Minibinder mutants against an ESX-1 secretion-associated protein

The target was an ESX-1 secretion-associated protein from Actinomycetes.

Target sequence: MAHTGKEFGTDLYGLKQVANSDLPTVSAAYDSAVDKCASARDGVSGISGVPEQFVAEGGAVADKYQRAHDSVIGLLRKTRENLDETAEALNQAADQYAEDDRAAAARLQQLLDDRGTPKPE

Starting binder: MDDDDGNRERYIRPILEESEVVEEIIEVLKKAEKAARRAVRRGGRDSKIIRAIIRKDIKELKDAKELFKELYEAIKS

Backbone model:
Amino acid sequence: MAHTGKEFGTDLYGLKQVANSDLPTVSAAYDSAVDKCASARDGVSGISGVPEQFVAEGGAVADKYQRAHDSVIGLLRKTRENLDETAEALNQAADQYAEDDRAAAARLQQLLDDRGTPKPE
Amino acid sequence: MDDDDGNRERYIRPILEESEVVEEIIEVLKKAEKAARRAVRRGGRDSKIIRAIIRKDIKELKDAKELFKELYEAIKS
């Protein structure tokens, strides 16, 4: 049986799941990605007997690779920071949404309670 | 001879491995964008902000792929 009532409440629950589960899982994938890139760079550094031709022309190749590697690491870290900011914003939005919902309900109840005493003009 | 070919392959392999890692992260981010869009459907403003952040991350990672492509072509030339 389909639980369509869960769809109405799913927006807030889903927001919390993204912020507290999905995005931290992605952040862990970023950590793994940085480690994999570092391991790839270490593989080049550990090659013994690099030909002298590659060291001379490979000075340019090695510089280009190191620059691209550093750029990738930098971009991975920057995009991870954006992701972490997203998760923090989602958590703050979820908390604010829940608080605003309670506040709105309380305000409606107060207005209902005040119906017998509104300012007449 | 074999040493020369092996050394060039050694430089290309790390480039391809790092490119594959960037592609993996892009796919993870696409899944996160889909989840975030579904999670904030009722709050259209929040959905737009969250999707914009994730789309910016994907665009920057695609820029990283362009760097790998340029390096790969430079090494092969």
């Amino acid at each position: 049986m389909a639980h369509t009532g869960k769809e109405f409440g799913t927006d807030l629950y889903g927001l919390k799941q993204v912020a507290n589960s999905d995005l931290p899982t992605v952040s862990a994938a970023y950590d793994s990605a940085v480690d994999k890139c570092a391991s790839a760079r270490d593989g080049v550094s550990g090659i013994s007997g690099v030909p002298e031709q590659f060291v001379a022309e490979g000075g340019a190749v090695a510089d280009k690779y190191q620059r691209a590697h550093d750029s990738v690491i930098g971009l991975l870290r920057k995009t991870r920071e954006n992701l972490d900011e997203t998760a923090e914003a989602l958590n703050q939005a979820a908390d604010q949404y829940a608080e605003d919902d309670r506040a709105a309900a309380a305000r409606l109840q107060q207005l209902l309670d005040d119906r017998g005493t509104p300012k007449p003009e | 001879m074999d040493d020369d070919d092996g050394n060039r392959e050694r430089y290309i392999r790390p480039i391809l491995e790092e490119s594959e890692v960037v592609e993996e992260i892009i796919e993870v981010l696409k899944k996160a964008e889909k989840a975030a869009r579904r999670a904030v459907r009722r709050g259209g403003r929040d959905s737009k902000i969250i999707r914009a952040i994730i789309r910016k991350d994907i665009k920057e990672l695609k820029d990283a792929k362009e760097l790998f492509k340029e390096l790969y072509e430079a090494i092969k030339s």

All structures and binding effects here were predicted by computation rather than measured.

The first mutant had lysine in place of Pro14 and threonine in place of Glu18, both on binder helix 1. Pro14 had rested against target Ala40, Val44 and Tyr65, and Glu18 had hydrogen-bonded to target Tyr65 and His69. The pair seemed unfavorable to predicted binding. No reliable pose emerged, perhaps because threonine was too short for those bonds and lysine suited the nonpolar patch poorly.

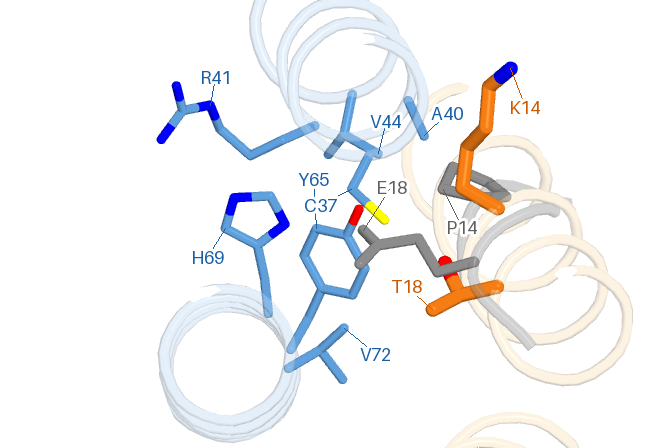
Thr18 and Lys14 near target Ala40, Tyr65 and His69, with old side chains gray, new ones orange and target residues blue. Each close-up shows one of several predicted models, with close polar atoms joined by dashes; the text follows the consensus of the predictions, so the two can differ.

On helix 2, tryptophan went in place of Glu60 and Leu71, and leucine in place of Ala64. These had touched, respectively, target Leu75, the Lys64–Tyr65 pair and, faintly, Val72. The prediction was a large loss in affinity. The binder found no clear placement, possibly because of the added bulk.

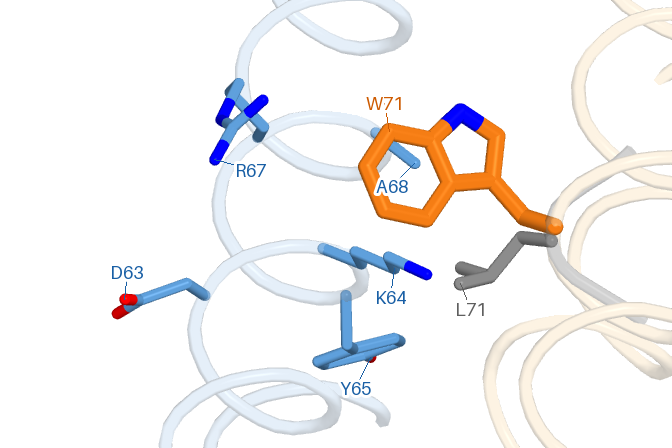
Tryptophan in place of Leu71, near target Lys64, Tyr65 and Ala68.

Next came isoleucine in place of Arg8, which had no lasting contact, and threonine in place of Asp57, which lay against target Thr79. Applied to the working design, they disfavored modelled binding. The pose was uncertain, leaving the cause unclear.

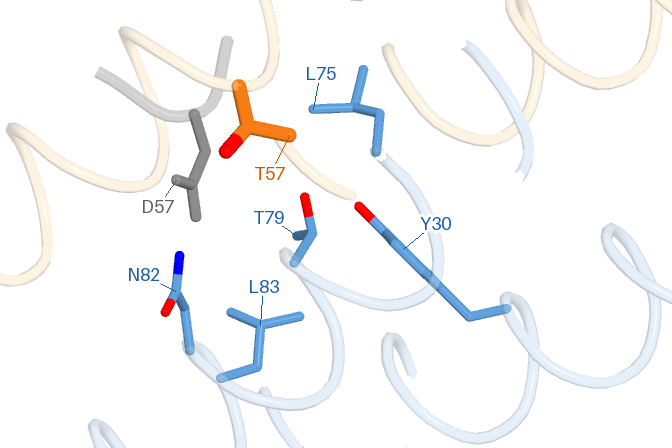
Threonine in place of Asp57, near target Tyr30, Leu75 and Thr79.

Another mutant put serine in place of Tyr11, aspartate in place of Glu18 and glutamine in place of Leu29. Glu18 had bonded to target Tyr65 and His69, Tyr11 had covered target Val44, Phe54 and Val61, and Leu29 had met target Tyr30. It was predicted to associate less readily. No dependable pose formed; losing the ring from a hydrophobic patch may have contributed.

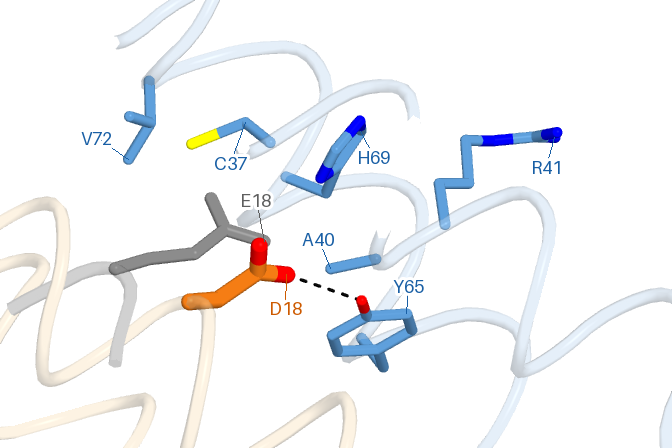
Aspartate in place of Glu18, near target Cys37, Tyr65 and His69.

Aspartate in place of Glu18 was also paired with serine in place of Ala39, which sat against target Gly14 and Val18. In the model, this left the binder much worse at binding. The pose was unresolved, but the shorter acid plausibly fell short of target Tyr65 and His69.

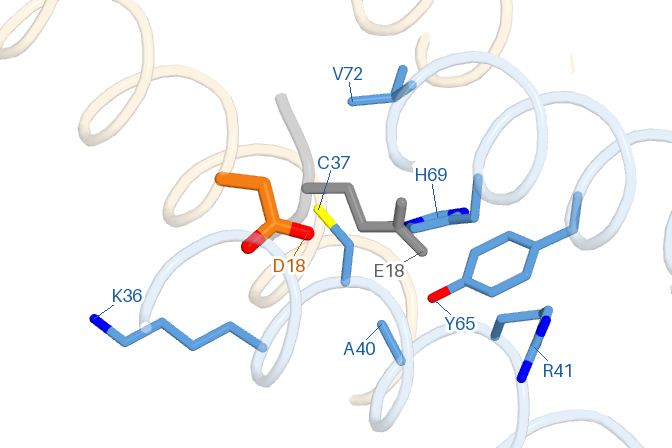
Aspartate in place of Glu18, near target Ala40, Tyr65 and His69.

Helix 2 then received lysine in place of Ile50, beside target Thr86, and methionine in place of Phe68 and Leu71, beside target Val72 and Tyr65 respectively. These mutations hurt computed binding. The methionines kept those partners and Lys50 formed a salt bridge with target Glu85, but the binder shifted and its Glu24 lost a bridge to target Lys36, which may have outweighed the gain.

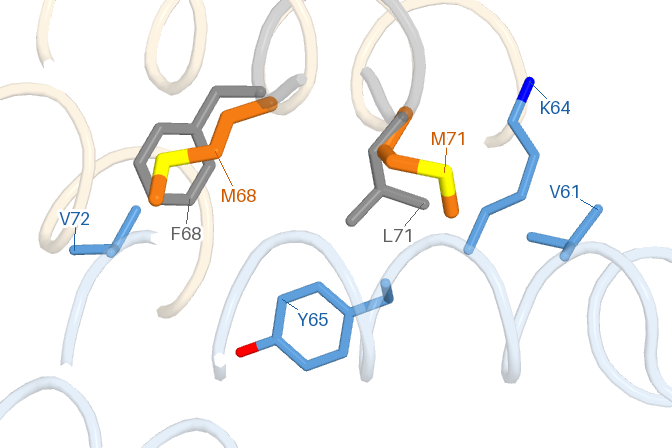
Methionine in place of Leu71 and Phe68, near target Lys64, Tyr65 and Val72.

The next mutant carried valine in place of Asn7, glycine in place of Ala36 and aspartate in place of Glu60. The first two had only grazed the target, and Glu60 had leaned on target Leu75. The set seemed inconsequential for predicted binding. Val7 and Gly36 stayed marginal and Asp60 kept its partner, which probably explained the tolerance.

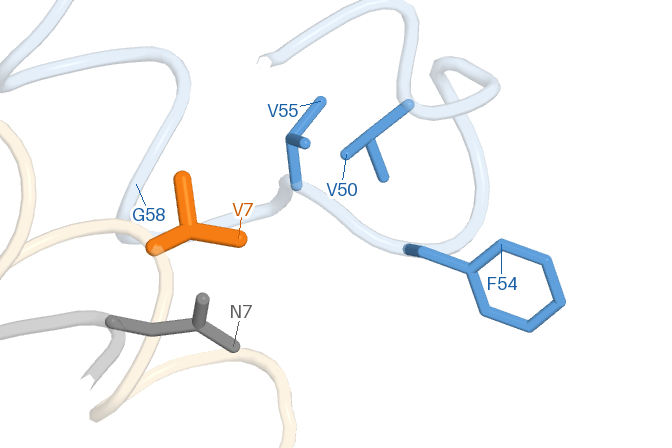
Valine in place of Asn7, near target Val50 and Gly58.

Helix 1 was given threonine in place of Val21, leucine in place of Ala32 and tyrosine in place of Arg42. Val21 had met target Ala33, Lys36 and Cys37, while Ala32 and Arg42 had brushed target Val26 and Asp11 respectively. The model indicated a gain in affinity, and this became the working design. Thr21 kept the old contacts, Leu32 reached target Asp22, Leu23 and Val26, and Tyr42 hydrogen-bonded to target Asp11 and, through backbone, Tyr97. Filling out loosely contacting positions likely helped.

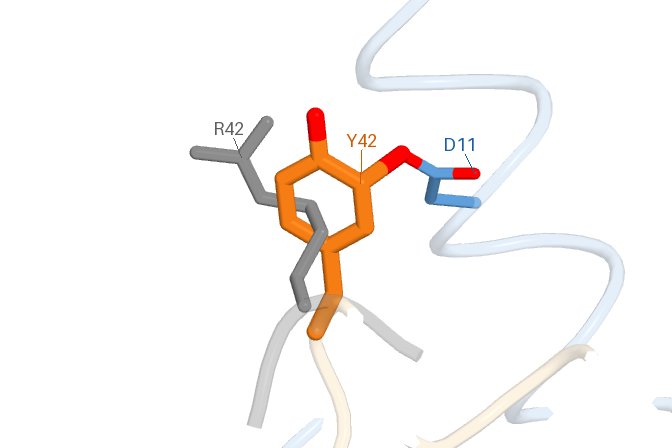
Tyrosine in place of Arg42, beside target Asp11.

Leucine in place of Tyr11, histidine in place of Leu29 and glycine in place of Ala35 followed. Tyr11 had by now settled against target Ile47 and Pro51, Leu29 met target Tyr30, and Ala35 skimmed target Val18 and Asp22. The mutations disfavored predicted binding. His29 hydrogen-bonded to target Tyr30 and Leu11 packed broadly, but binder Asp57 lost its own bond to that tyrosine. Glycine may also have loosened the helix.

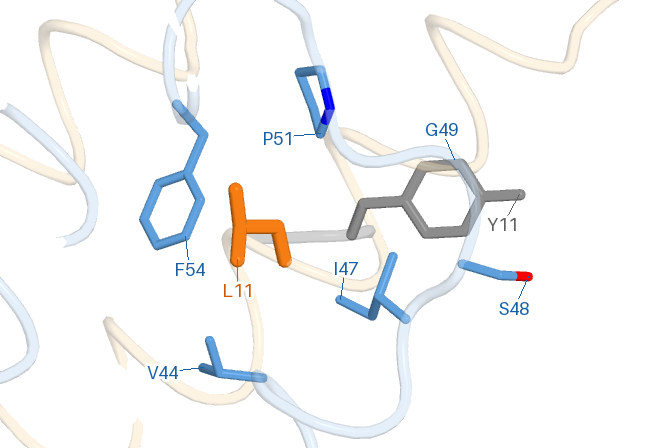
Leucine in place of Tyr11, near target Val44, Ile47, Pro51 and Phe54.

A helix 2 mutant had asparagine in place of Asp57, aspartate in place of Glu60 and methionine in place of Leu61. All had touched target Leu75, and Asp57 had hydrogen-bonded to target Tyr30 and Thr79. It was expected to associate more readily and was carried forward. Asn57 kept the Thr79 bond, Met61 extended to target Leu76, and a shifted pose brought binder Tyr11 onto target Val61, Ala62 and Tyr65. Methionine's flexible reach may have improved the fit.

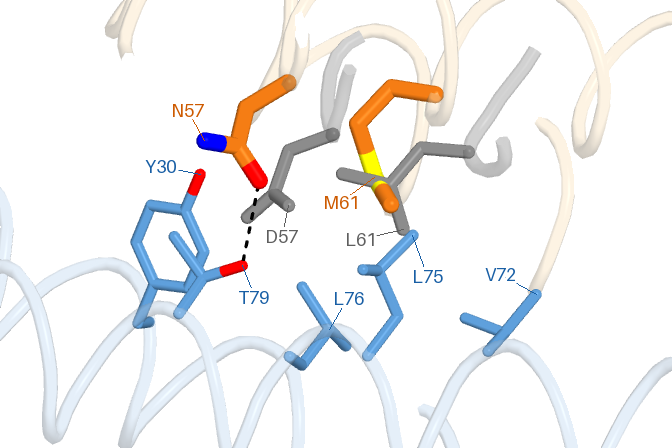
Asparagine in place of Asp57 and methionine in place of Leu61, near target Leu75, Leu76 and Thr79.

Alanine in place of Glu18 came with tyrosine in place of Val28 and methionine in place of Leu71. Glu18 had held target Tyr65 and His69, Val28 had met target Val26 and Ala29, and Leu71 target Lys64 and Tyr65. The modelled binder appeared far worse at binding. No trustworthy pose remained, consistent with alanine's inability to make glutamate's hydrogen bonds.

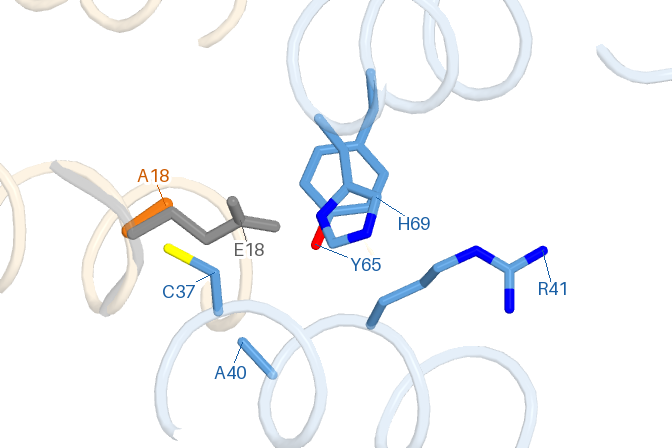
Alanine in place of Glu18, near target Cys37, Tyr65 and His69.

Glutamine went in place of Glu18, the partner of target Tyr65 and His69, and asparagine in place of Glu24, the partner of target Lys36. This hurt predicted binding. Gln18 preserved the hydrogen bonds, but Asn24 lost touch with the target, so the missing salt bridge or the missing charge at 18 could have been responsible.

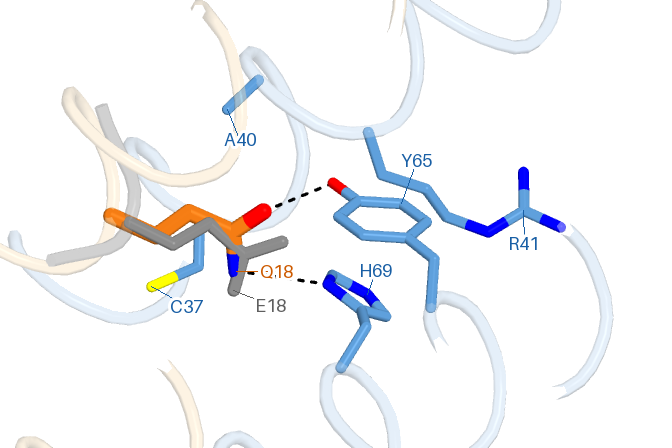
Glutamine in place of Glu18, near target Tyr65 and His69.

Then came glutamate in place of Leu29, next to target Tyr30, and tyrosine in place of Phe68, next to target Tyr65, Ala68 and Val72. The pair seemed favorable to computed binding and joined the working design. Tyr68 retained only Val72, while Glu29 hydrogen-bonded to target Tyr30, which binder Met61 now also touched. That arrangement may have helped, although the earlier His29 mutant suggested that a bond there was no guarantee.

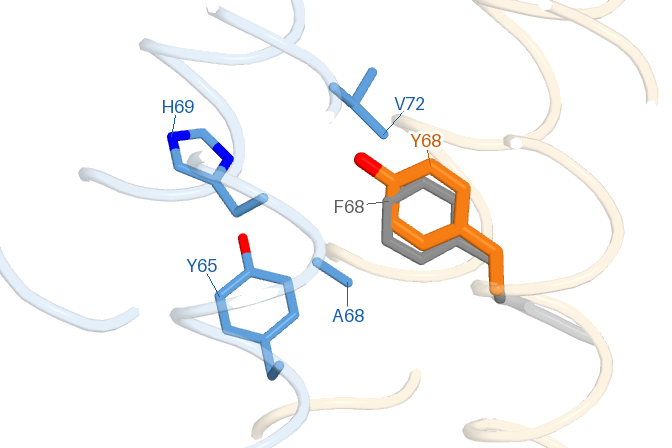
Tyrosine in place of Phe68, near target Tyr65, Ala68 and Val72.

The following mutant had phenylalanine in place of Tyr11, leucine in place of Glu18 and valine in place of Leu32. Tyr11 and Glu18 had both engaged target Tyr65, and Leu32 had spanned target Asp22, Leu23 and Val26. A large drop in affinity was predicted. The pose moved, Phe11 slid toward target Pro51 and Phe54, and Val32 no longer reached target Val26. Leu18 could not hydrogen-bond, a likely part of the cost.

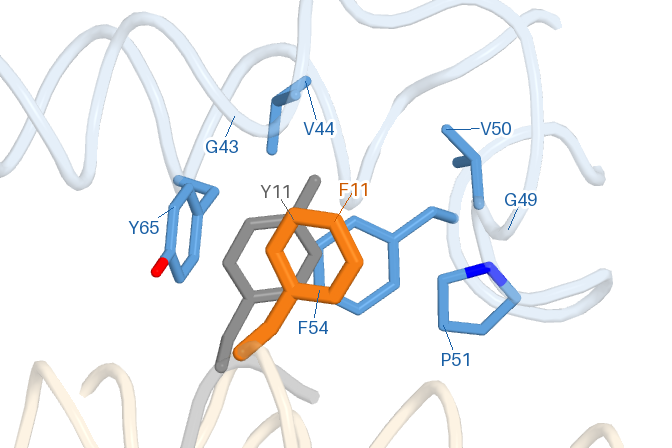
Phenylalanine in place of Tyr11, near target Val44, Pro51, Phe54 and Tyr65.

Alanine in place of Pro14, valine in place of Thr21 and leucine in place of Ala39 were combined. Pro14 had touched target Ala40, Val44 and Tyr65, Thr21 had sat by target Cys37, and Ala39 had grazed target Val18. Together they disfavored modelled binding. Val21 kept its contacts and Leu39 pressed on target Leu15 and Val18, but Ala14 retained only Tyr65. The binder shifted, perhaps for want of proline's ring.

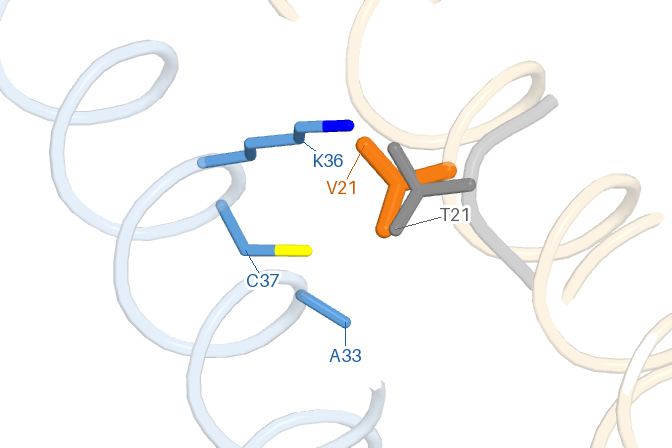
Valine in place of Thr21, near target Ala33, Lys36 and Cys37.

Leucine went in place of Asp4, which lacked a stable contact, and isoleucine in place of Ala35, lightly touching target Val18 and Asp22. The mutant was predicted to associate less readily. Leu4 remained free, while Ile35 packed against both residues and binder Leu32 lost target Asp22. The branched side chain may have nudged the helix aside.

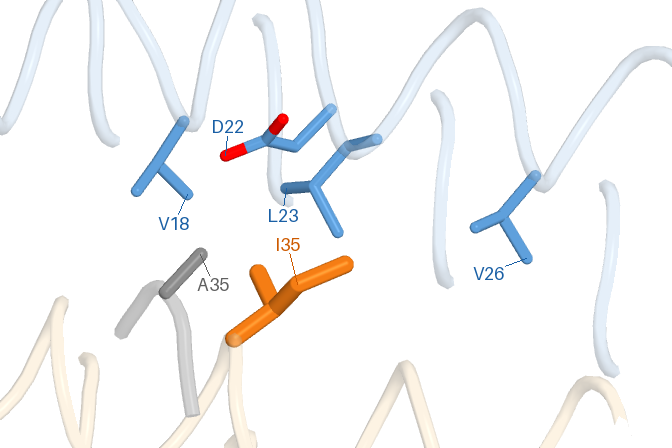
Isoleucine in place of Ala35, near target Val18 and Asp22.

Alanine in place of Pro14, on the target's Val44 patch, was also tried with tyrosine in place of Ala64, which skirted target Val72 and Leu75. In the model, the binder appeared worse at binding. Tyr64 hydrogen-bonded to target Ser71, but Ala14 lost target Val44 and binder Tyr11 again left target Val61, suggesting that proline helped seat this end.

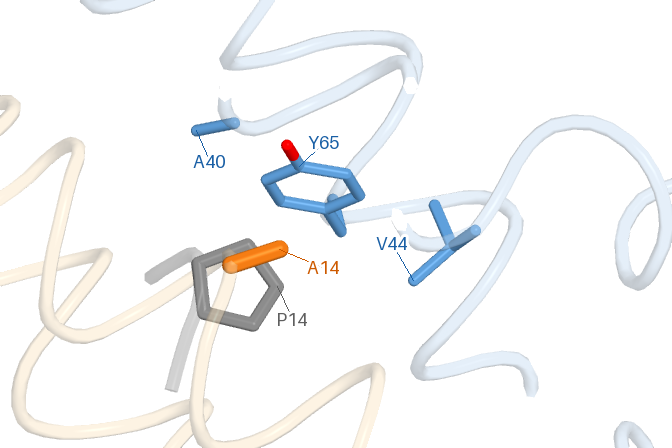
Alanine in place of Pro14, near target Ala40, Val44 and Tyr65.

Another mutant had isoleucine in place of Arg8, leucine in place of Val28 and valine in place of Ala64. These had contacted, respectively, target Val61, Val26 with Ala29, and, weakly, Val72. The mutations neither helped nor hurt predicted binding. In a shifted pose, Ile8 reached target Pro51 and Phe54 and Val64 closed on target Val72, while Leu28 loosened. Gains and losses apparently cancelled.

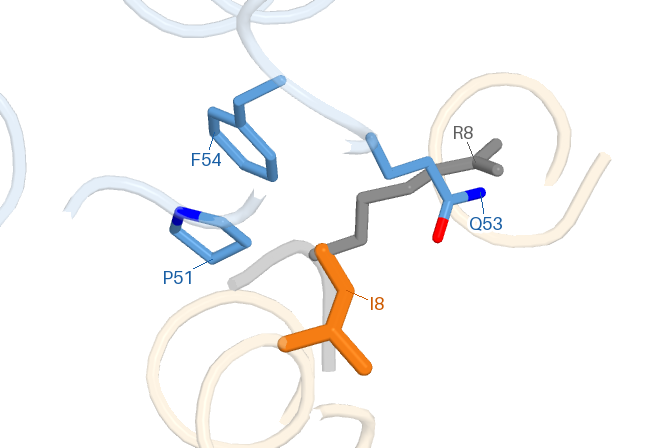
Isoleucine in place of Arg8, near target Pro51, Gln53 and Phe54.

Leucine in place of Ile15 accompanied arginine in place of Glu18 and glutamate in place of Val28. Ile15 had packed against target Tyr65, Glu18 had bonded to it and His69, and Val28 had met target Val26 and Ala29. The set seemed unfavorable to computed binding. Leu15 kept its contact and Glu28 lost Ala29. Arg18 bonded to the target's Ala40 backbone instead of glutamate's partners, probably a poor trade.

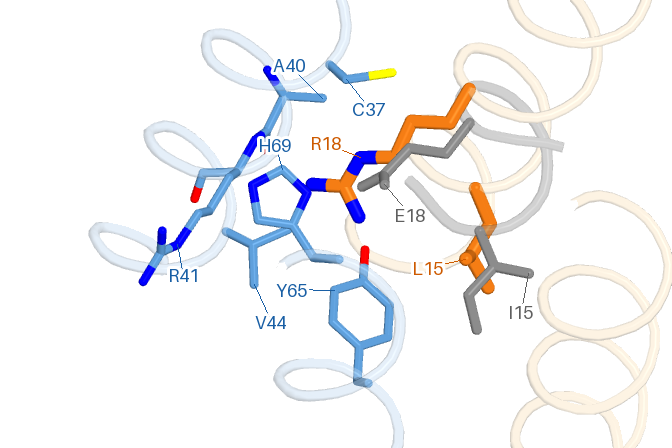
Arginine in place of Glu18 and leucine in place of Ile15, near target Ala40, Tyr65 and His69.

The best design overall carried Thr21, Glu29, Leu32, Tyr42, Asn57, Asp60, Met61 and Tyr68. Its interface was confidently modelled, and it was predicted to bind far better than the starting binder.

Final binder: MDDDDGNRERYIRPILEESETVEEIIEVEKKLEKAARRAVRYGGRDSKIIRAIIRKNIKDMKDAKELYKELYEAIKS

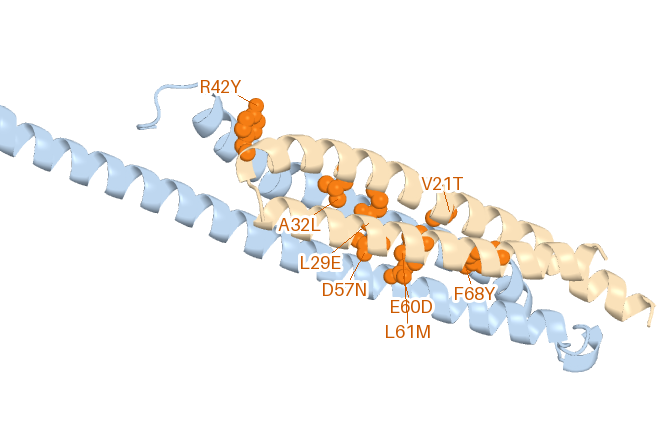
The final complex, with the target pale blue, the binder pale orange and side chains that differ from the start as orange spheres.

The predictions favored glutamate at binder position 18, hydrogen-bonded to target Tyr65 and His69, with Tyr11 and Pro14 covering the largely nonpolar surface around target Val44 and Tyr65. Every mutant altering one of these positions fared worse, though each carried other mutations too. Further along, the favored design had an acid at 24 for target Lys36, a hydrogen-bond acceptor at 29 for target Tyr30, leucine at 32 for target Leu23 and Val26, and tyrosine at 42 against target Asp11. On helix 2, it placed flexible, hydrophobic Met61 against target Leu75 and Leu76, an aromatic ring at 68 against target Val72, and Leu71 against target Lys64 and Tyr65. The predictions argued against shortening or reversing the acid at 18, removing the acid at 24, enlarging Ala35 or Ala39, and crowding helix 2 with tryptophans.